Antibody Fv substitutions against diphtheria toxin repressor

A phenylalanine on a helix of the target, diphtheria toxin repressor, offers an aromatic surface in a site otherwise rich in lysine, arginine and glutamine. All structures and outcomes described here are computed predictions, with no experiment behind them.

Target sequence: MYQNRRYSQKKLSPSKEEYLKAIYKLSEKTQSVRSIDLAAYLGFSKPSINNAVAILQEAGLVVKPLGGEIHLTDEGRKQGQIIIAKFQLIKQFLIAYCNVNEQTASEDACKMEHIISDEATFALKKYLNQV

Starting Fv: VH: EVQLVESGGGLVQPGGSLRLSCAASGFTFSNYEMNWVRQAPGKGLEWVSWISSSGSETYYADSVKGRFTISRDNAKNSLSLQMNSLRDEDTAVYYCARDVLFFFVDDPGVWGQGTTVTVSS VL: DIQMTQSPSSVSASVGDRVTITCRASQGIDFELAWYQQKPGKAPKFLIYAASLLASGVPSRFSGSGSGTDFTLTISSLQPEDFATYYCLQLKTSVLTFGGGTKVEIK

Co-folded model of the target and the binder:
């Protein structure tokens, strides 16, 4: 199957990928993310945030110094970019080829982005590029 | 509009130094790995150096190792190339280039217009 | 480092001709290959990524194929604006390597 050695394919649960995606989105305008801003963005409790950050740090996707802010690693940034690209591709397909309204397409793409394989994503991209 | 603008090129004698700069705008600079690529007059493209999104990792072509240093300042959206101990063979147009990271990221390769470095006695 | 061997170094062709350019990698790079077009005095223009995907705005007469070590760029019907130099680039590693280029000239 397809493998891109310029990034590591870490196996995160869909819920942990939502945390990573949120950190990525918040960090687009800053170099670091406060836990309180992440909690507010996701609507989750501080214990849930702390737990998710610890898992992401163990996976090498973020670093959070004690008492400090959350920073994406280079690998975390790559993984966040991949999740966003999968979202956009799936949404494009649902709207353009399946005639799904934008709100439904966004909601479904948000869920599908965490379970679609890189192989299926590549095949979908290739199909959409041809048409 | 996504832009990369190089500056700092010029005429320099062998053994001299120059510092090239690249100003990025229109995109989140800190999300992207960056490259310097050069092209000698009438020659093909030659990769020079790469830097990770955070700046924590760098790689260099063998032809420039120990003489060139790539760096970035994500707060200022700038990429730099410090060039020391310049040689005649370093004469080229130097391009700043945003890396293309992954097969389904629809990011066309973004290159600056280039800045010319001439190393001549 | 991964070396890219591009051939031919030049080709003379007429408008309407089918042009084929090849790149061979010294080791497997899966689909991590891009093709660039460069006209004199201009920065390179991105044509194809992931070996076979056309960049936005690139005409459908351009196509790419291959995986692993052997890759091909094809121009199905050469147009006047296609006379340029074409480069392949491997993207599998952070140490990027270009092919030597292929100059497509008017016959």
């Amino acid at each position: 199957m397809y493998q891109n050695r310029r990034y590591s394919q870490k196996k995160l649960s869909p819920s942990k990928e939502e945390y990573l995606k949120a950190i990525y989105k918040l960090s687009e305008k800053t170099q670091s993310v406060r836990s309180i801003d992440l909690a507010a963005y996701l609507g989750f409790s501080k214990p849930s945030i702390n737990n998710a950050v610890a898992i992401l740090q163990e996976a090498g996707l973020v670093v959070k110094p004690l008492g400090g802010e959350i920073h994406l690693t280079d690998e975390g940034r790559k993984q966040g970019q991949i999740i966003i690209a999968k979202f956009q591709l799936i949404k494009q397909f649902l709207i353009a080829y399946c005639n799904v309204n934008e709100q439904t397409a966004s909601e479904d793409a948000c869920k599908m982005e965490h379970i679609i394989s890189d192989e299926a994503t590549f095949a979908l991209k290739k199909y959409l590029n041809q048409v | 509009e996504v832009q990369l603008v190089e500056s700092g090129g010029g005429l320099v004698q062998p053994g001299g130094s120059l510092r090239l700069s690249c100003a990025a705008s229109g995109f989140t600079f800190s999300n992207y790995e960056m490259n310097w690529v050069r092209q000698a007059p009438g020659k093909g493209l030659e990769w020079v150096s790469w830097i990770s999104s955070s700046g924590s990792e760098t790689y260099y072509a063998d032809s420039v190792k120990g003489r060139f240093t790539i760096s970035r300042d994500n707060a200022k959206n700038s990429l730099s190339l410090q060039m020391n101990s310049l040689r005649d063979e370093d004469t080229a147009v130097y391009y700043c280039a945003r890396d293309v990271l992954f097969f389904f990221v629809d990011d066309p390769g973004v290159w600056g217009q280039g800045t010319t470095v001439t190393v001549s006695s | 480092d991964i070396q890219m061997t591009q051939s031919p170094s030049s080709v003379s062709a007429s408008v309407g001709d089918r042009v084929t350019i090849t790149c061979r990698a010294s080791q497997g790079i899966d689909f991590e290959l891009a093709w660039y077009q460069q006209k004199p005095g201009k920065a390179p223009k991105f044509l194809i990524y992931a070996a076979s995907l056309l960049a936005s705005g690139v005409p459908s007469r351009f196509s790419g194929s291959g995986s692993g070590t052997d890759f091909t760029l094809t121009i199905s019907s050469l147009q006047p604006e296609d006379f340029a130099t074409y480069y392949c680039l491997q993207l599998k590693t952070s140490v990027l390597t270009f092919g030597g280029g292929t100059k497509v000239e008017i016959k």

Numbering is sequential along each chain and follows no antibody scheme. At the start, heavy-chain CDR3 and light-chain CDR1 share that phenylalanine, target Phe122, while heavy-chain CDR2 hydrogen-bonds to target Asp74.

Candidate 1. Changing light-chain phenylalanine 31 to leucine makes predicted binding much weaker. The original CDR1 ring rests against target Tyr2 and Phe122. Losing that aromatic surface may be the cause, but the variant cannot be placed reliably on the target, so its contacts are unknown.

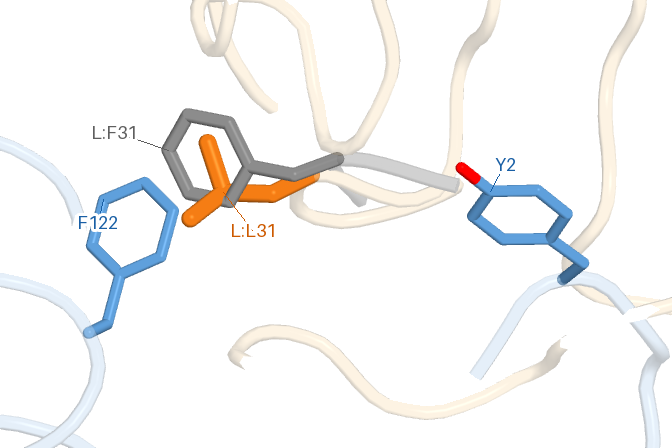
Light-chain phenylalanine 31 (gray) to leucine (orange), with target Tyr2 and Phe122 in blue. Dashes in these pictures mark polar contacts in a single prediction; the description keeps to bonds found in a majority of the models.

Candidate 2. With heavy-chain valine 100 to leucine and aspartate 106 to glycine, both in CDR3, the modelled interaction gets much weaker. Beforehand, the valine backbone hydrogen-bonds to target Arg6 and the aspartate grazes target Lys125. No dependable structure emerges afterwards, and neither substitution can be blamed alone.

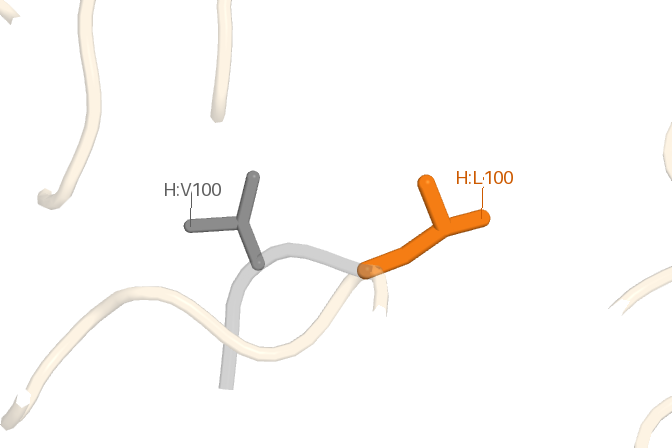
Heavy-chain valine 100 to leucine, with no target residue near enough to draw.

Candidate 3. Heavy-chain phenylalanine 103 to tryptophan with light-chain serine 94 to histidine improves predicted binding and becomes the running best. The tryptophan keeps target Phe122 and trades Tyr2 for Asp118. Where the serine has no steady partner, the histidine lies against target Arg5, which also gains salt bridges to heavy-chain Glu33 and Asp99. Either larger CDR3 side chain could be responsible.

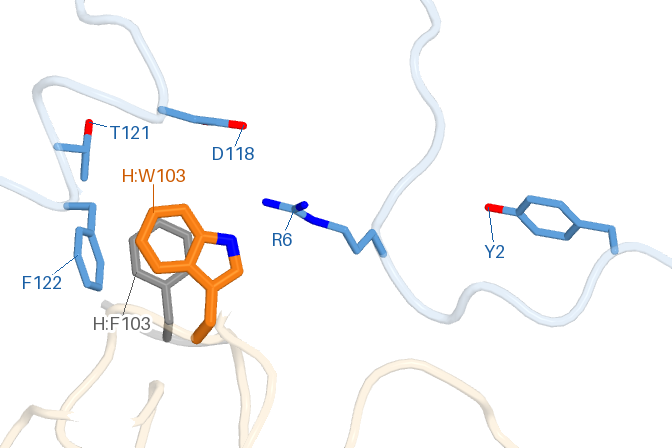
Heavy-chain phenylalanine 103 to tryptophan, with target Tyr2, Asp118 and Phe122.

Candidate 4. Heavy-chain leucine 101 to tryptophan and phenylalanine 104 to leucine leave predicted binding about the same, and neither is kept. Position 101 goes from brushing target Gln81 to packing against Tyr7, Lys78, Gln81 and Ile82, while position 104 loses target Ile82. A gain and a loss may be cancelling within CDR3.

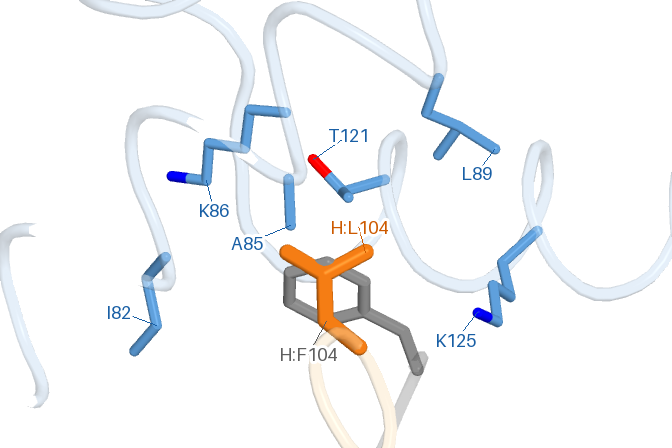
Heavy-chain phenylalanine 104 to leucine, with target Ile82, Ala85, Lys86 and Thr121.

Candidate 5. Combining heavy-chain leucine 101 to tryptophan with light-chain aspartate 30 to glutamate and phenylalanine 31 to leucine makes little difference to the modelled interaction. The tryptophan reaches target Tyr7 and Lys78, the leucine preserves contact with target Phe122, and either acid stays peripheral. Heavy-chain Phe102 loses target Ile82, perhaps offsetting the new packing. The running best stands.

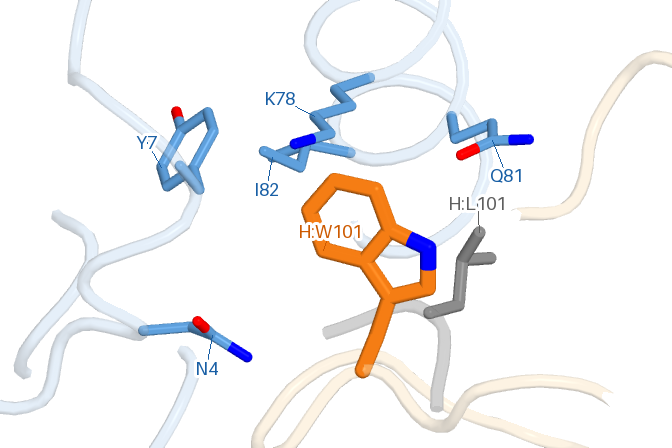
Heavy-chain leucine 101 to tryptophan, with target Tyr7, Lys78 and Gln81.

Candidate 6. Light-chain leucine 54 to lysine leaves predicted binding essentially unchanged and is set aside. This CDR2 position hydrogen-bonds to target Asn129 through its backbone before and after, which probably explains why the side chain matters little here.

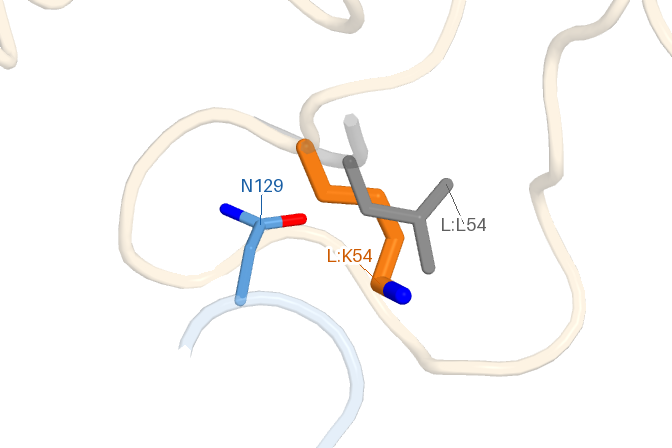
Light-chain leucine 54 to lysine, beside target Asn129.

Candidate 7. Heavy-chain serine 52 to asparagine is expected to give a weaker binder. The CDR2 hydroxyl hydrogen-bonds to target Asp74, whereas the longer amide merely rests against it, suggesting that the space suits a short donor. Both heavy-chain salt bridges to target Arg5 also disappear.

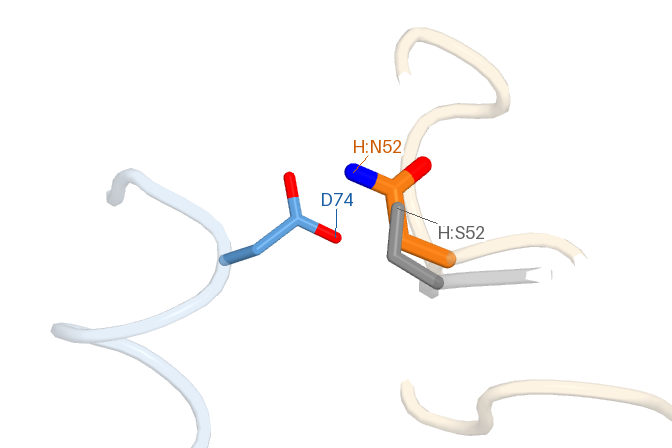
Heavy-chain serine 52 to asparagine, beside target Asp74.

Candidate 8. Heavy-chain serine 53 to asparagine reduces predicted binding. Both residues only skim target Asp74 and Arg77, with the asparagine also approaching Gln81. Elsewhere, light-chain Leu96 loses target Arg5 and light-chain Leu91 gains a backbone hydrogen bond to target Arg6. These contacts do not clearly explain the decline.

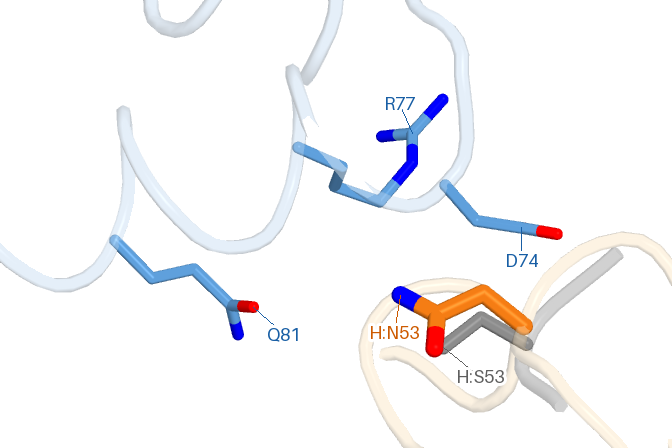
Heavy-chain serine 53 to asparagine, with target Asp74, Arg77 and Gln81.

Candidate 9. After heavy-chain serine 53 to proline and leucine 101 to glycine, predicted binding is weaker. The proline settles against target Asp74, while the glycine, like the leucine, makes little contact. The salt bridges to target Arg5 go, as does the packing of heavy-chain Phe102 against target Ile82. Glycine may loosen CDR3, though the two effects are not separated.

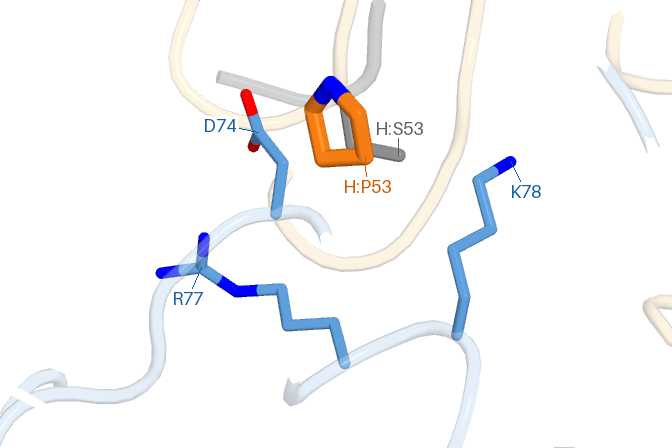
Heavy-chain serine 53 to proline, with target Asp74, Arg77 and Lys78.

Candidate 10. With heavy-chain leucine 101 to tryptophan, plus light-chain phenylalanine 31 to leucine and leucine 54 to lysine, the modelled interaction gets stronger, and all three are carried forward. In a shifted pose, the tryptophan spreads across target Asn4, Tyr7, Lys78 and Ile82, the new leucine meets target Tyr2 as well as Phe122, and the lysine keeps the backbone bond to target Asn129. Heavy-chain Glu33 and Asp99 switch from target Arg5 to Arg6. Each substitution appears earlier without benefit, so the gain may depend on the combination.

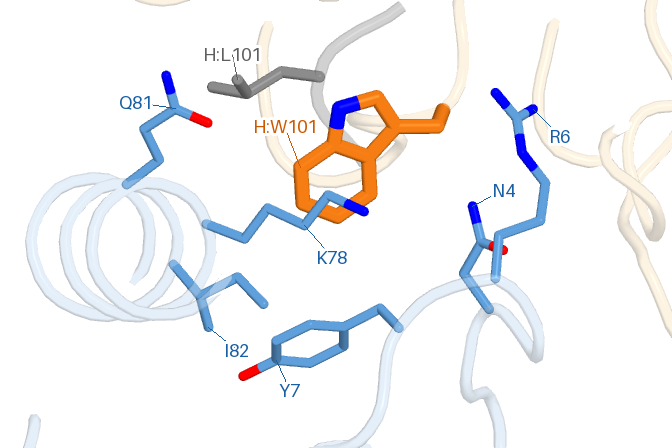
Heavy-chain leucine 101 to tryptophan, with the old binder overlaid on the new pose near target Asn4, Tyr7, Lys78 and Ile82.

Candidate 11. Heavy-chain glutamate 33 to lysine, with light-chain alanine 50 to glycine and lysine 54 to histidine, greatly reduces predicted binding. The CDR1 charge reversal removes salt bridges to target Arg6 and Lys78, and the glycine largely gives up target Phe122. The histidine adds a hydrogen bond to target Asn129. Placing a positive charge by two basic residues is the likeliest cause, although it is not tested alone.

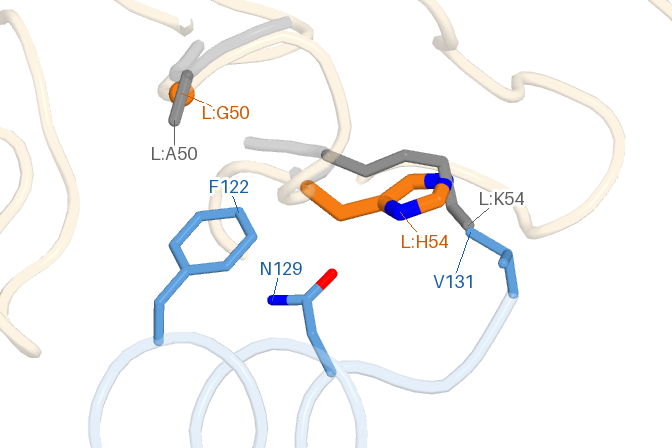
Light-chain lysine 54 to histidine and alanine 50 to glycine, with target Phe122, Asn129 and Val131.

Candidate 12. Light-chain aspartate 30 to glutamate has no appreciable effect on predicted binding and is not retained. Both acids hardly reach target Gln3, so the extra methylene appears to find nothing useful.

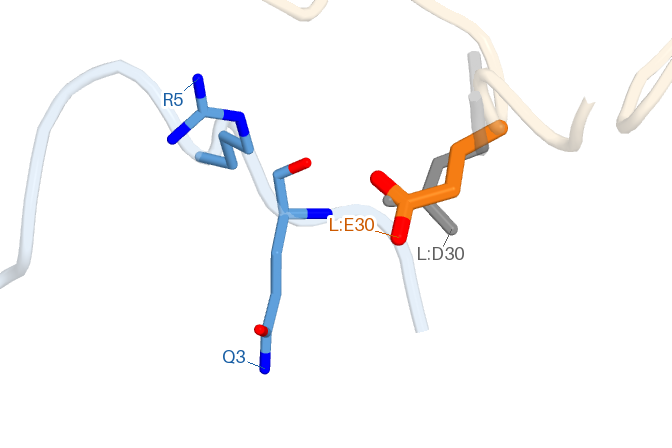
Light-chain aspartate 30 to glutamate, with target Gln3 and Arg5.

Candidate 13. Heavy-chain phenylalanine 104 to tyrosine and light-chain serine 52 to tyrosine leave the modelled interaction about level with the running best, which stays. The heavy-chain tyrosine keeps target Ile82 and Ala85 and adds a hydrogen bond to Asp118, while the light-chain tyrosine makes fuller contact with target Lys126. The new hydrogen bond may only repay the cost of displacing water.

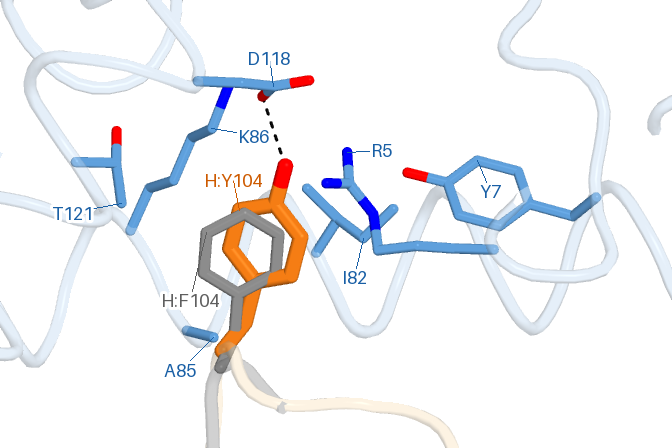
Heavy-chain phenylalanine 104 to tyrosine, with target Ile82, Ala85 and Asp118.

Candidate 14. Heavy-chain serine 53 to proline, alone, strengthens predicted binding and gives the new running best. The ring packs against target Asp74 and Arg77, which the serine only grazes, and may stiffen CDR2. Heavy-chain Phe102 also gains target Thr121, Phe122 and Lys125, while heavy-chain CDR1 loses backbone hydrogen bonds. This points to the glycine as the liability in candidate 9, although the backgrounds differ.

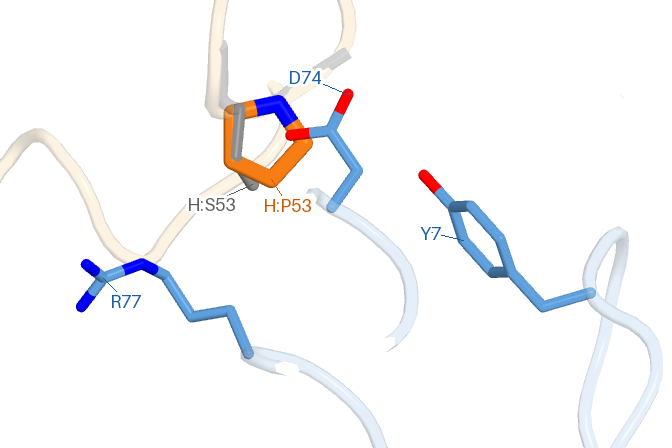
Heavy-chain serine 53 to proline, with target Tyr7, Asp74 and Arg77.

Candidate 15. With heavy-chain proline 53 to leucine and light-chain glutamate 32 to threonine, predicted binding is about unchanged, and neither is adopted. The leucine keeps target Asp74 and Arg77 and adds Lys78. The threonine gives up the hydrogen bond to target Tyr2 and lies against Arg5 as the pose shifts. Nonpolar packing at heavy-chain position 53 may be sufficient, but the paired substitution clouds that reading.

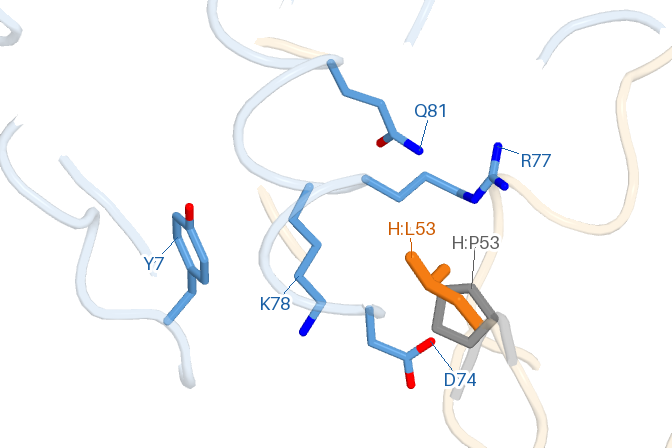
Heavy-chain proline 53 to leucine, with target Asp74, Arg77 and Lys78.

Candidate 16. Heavy-chain phenylalanine 102 to glutamate and tryptophan 103 to phenylalanine, with light-chain glutamate 32 to phenylalanine, are expected to make a much weaker binder. Heavy-chain position 102 loses its hold on target Tyr2, Thr121, Phe122 and Lys125. Its neighbour at 103, by now seated against target Ile82, Ala85, Lys86, Asp118 and Thr121, moves to Tyr2 and Phe122. The light-chain phenylalanine leaves target Tyr2 for Gln3 and Asn4. A carboxylate probably suits the aromatic patch poorly, but any of the three could contribute.

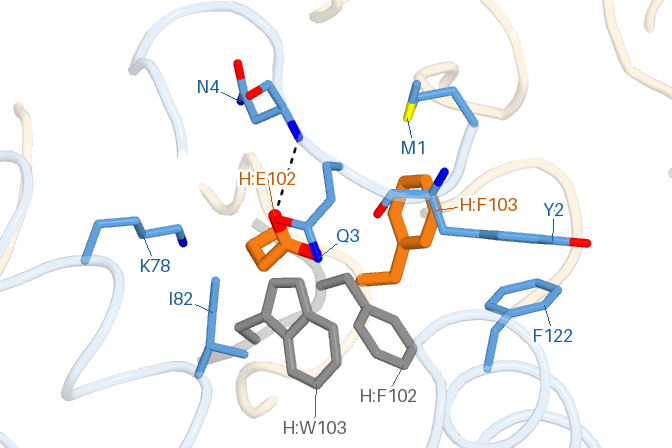
Heavy-chain tryptophan 103 to phenylalanine and phenylalanine 102 to glutamate, with the old binder overlaid on the new pose near target Tyr2, Ile82 and Phe122.

Candidate 17. Heavy-chain tryptophan 101 to asparagine weakens the modelled interaction. The indole covers target Lys78, Gln81 and Ile82, whereas the small amide makes only glancing contact with target Asn4 and Tyr7. This single substitution shows that the tryptophan matters in this background, probably through its broad packing surface.

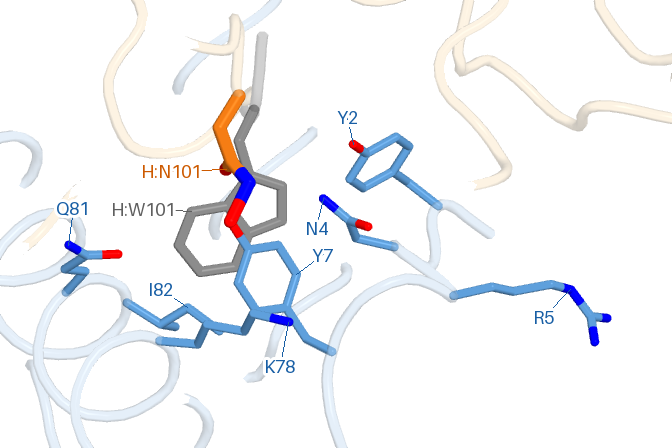
Heavy-chain tryptophan 101 to asparagine, with target Asn4, Tyr7, Lys78, Gln81 and Ile82.

Candidate 14 is the best overall, with much stronger predicted binding than the start and an interface modelled with moderate confidence. It carries heavy-chain Pro53, Trp101 and Trp103, and light-chain Leu31, Lys54 and His94.

Final Fv: VH: EVQLVESGGGLVQPGGSLRLSCAASGFTFSNYEMNWVRQAPGKGLEWVSWISPSGSETYYADSVKGRFTISRDNAKNSLSLQMNSLRDEDTAVYYCARDVWFWFVDDPGVWGQGTTVTVSS VL: DIQMTQSPSSVSASVGDRVTITCRASQGIDLELAWYQQKPGKAPKFLIYAASLKASGVPSRFSGSGSGTDFTLTISSLQPEDFATYYCLQLKTHVLTFGGGTKVEIK

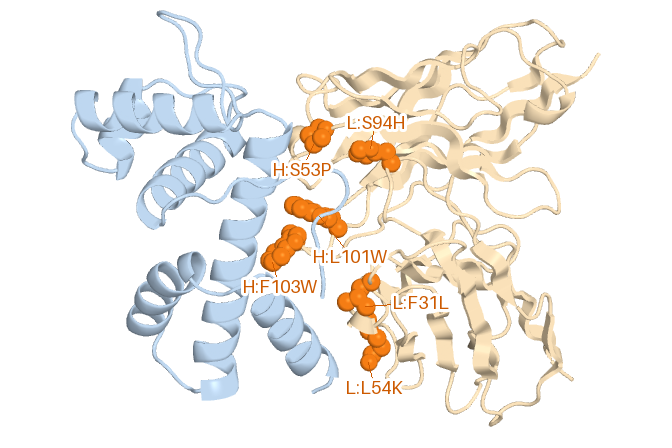
The final complex, with the target pale blue, the binder pale orange and side chains that differ from the start as orange spheres.

For this target, the predictions favor large aromatics at heavy-chain positions 101 to 103: tryptophan against target Lys78, Gln81 and Ile82, phenylalanine against target Tyr2 and Phe122, and tryptophan reaching from target Ala85 to Thr121. They also favor keeping the acids at heavy-chain 33 and 99, opposite target Lys78 and Arg6. Target Asp74 appears best served by serine at heavy-chain 52, with proline, or possibly leucine, at 53.

Light-chain positions 30 and 54 look tolerant, whereas leucine at light-chain 31 depends on context and fares badly alone in the starting Fv. The predictions argue against asparagine at heavy-chain 52, 53 or 101 and, on evidence from combined substitutions only, against lysine at heavy-chain 33, glycine at 101 and glutamate at 102.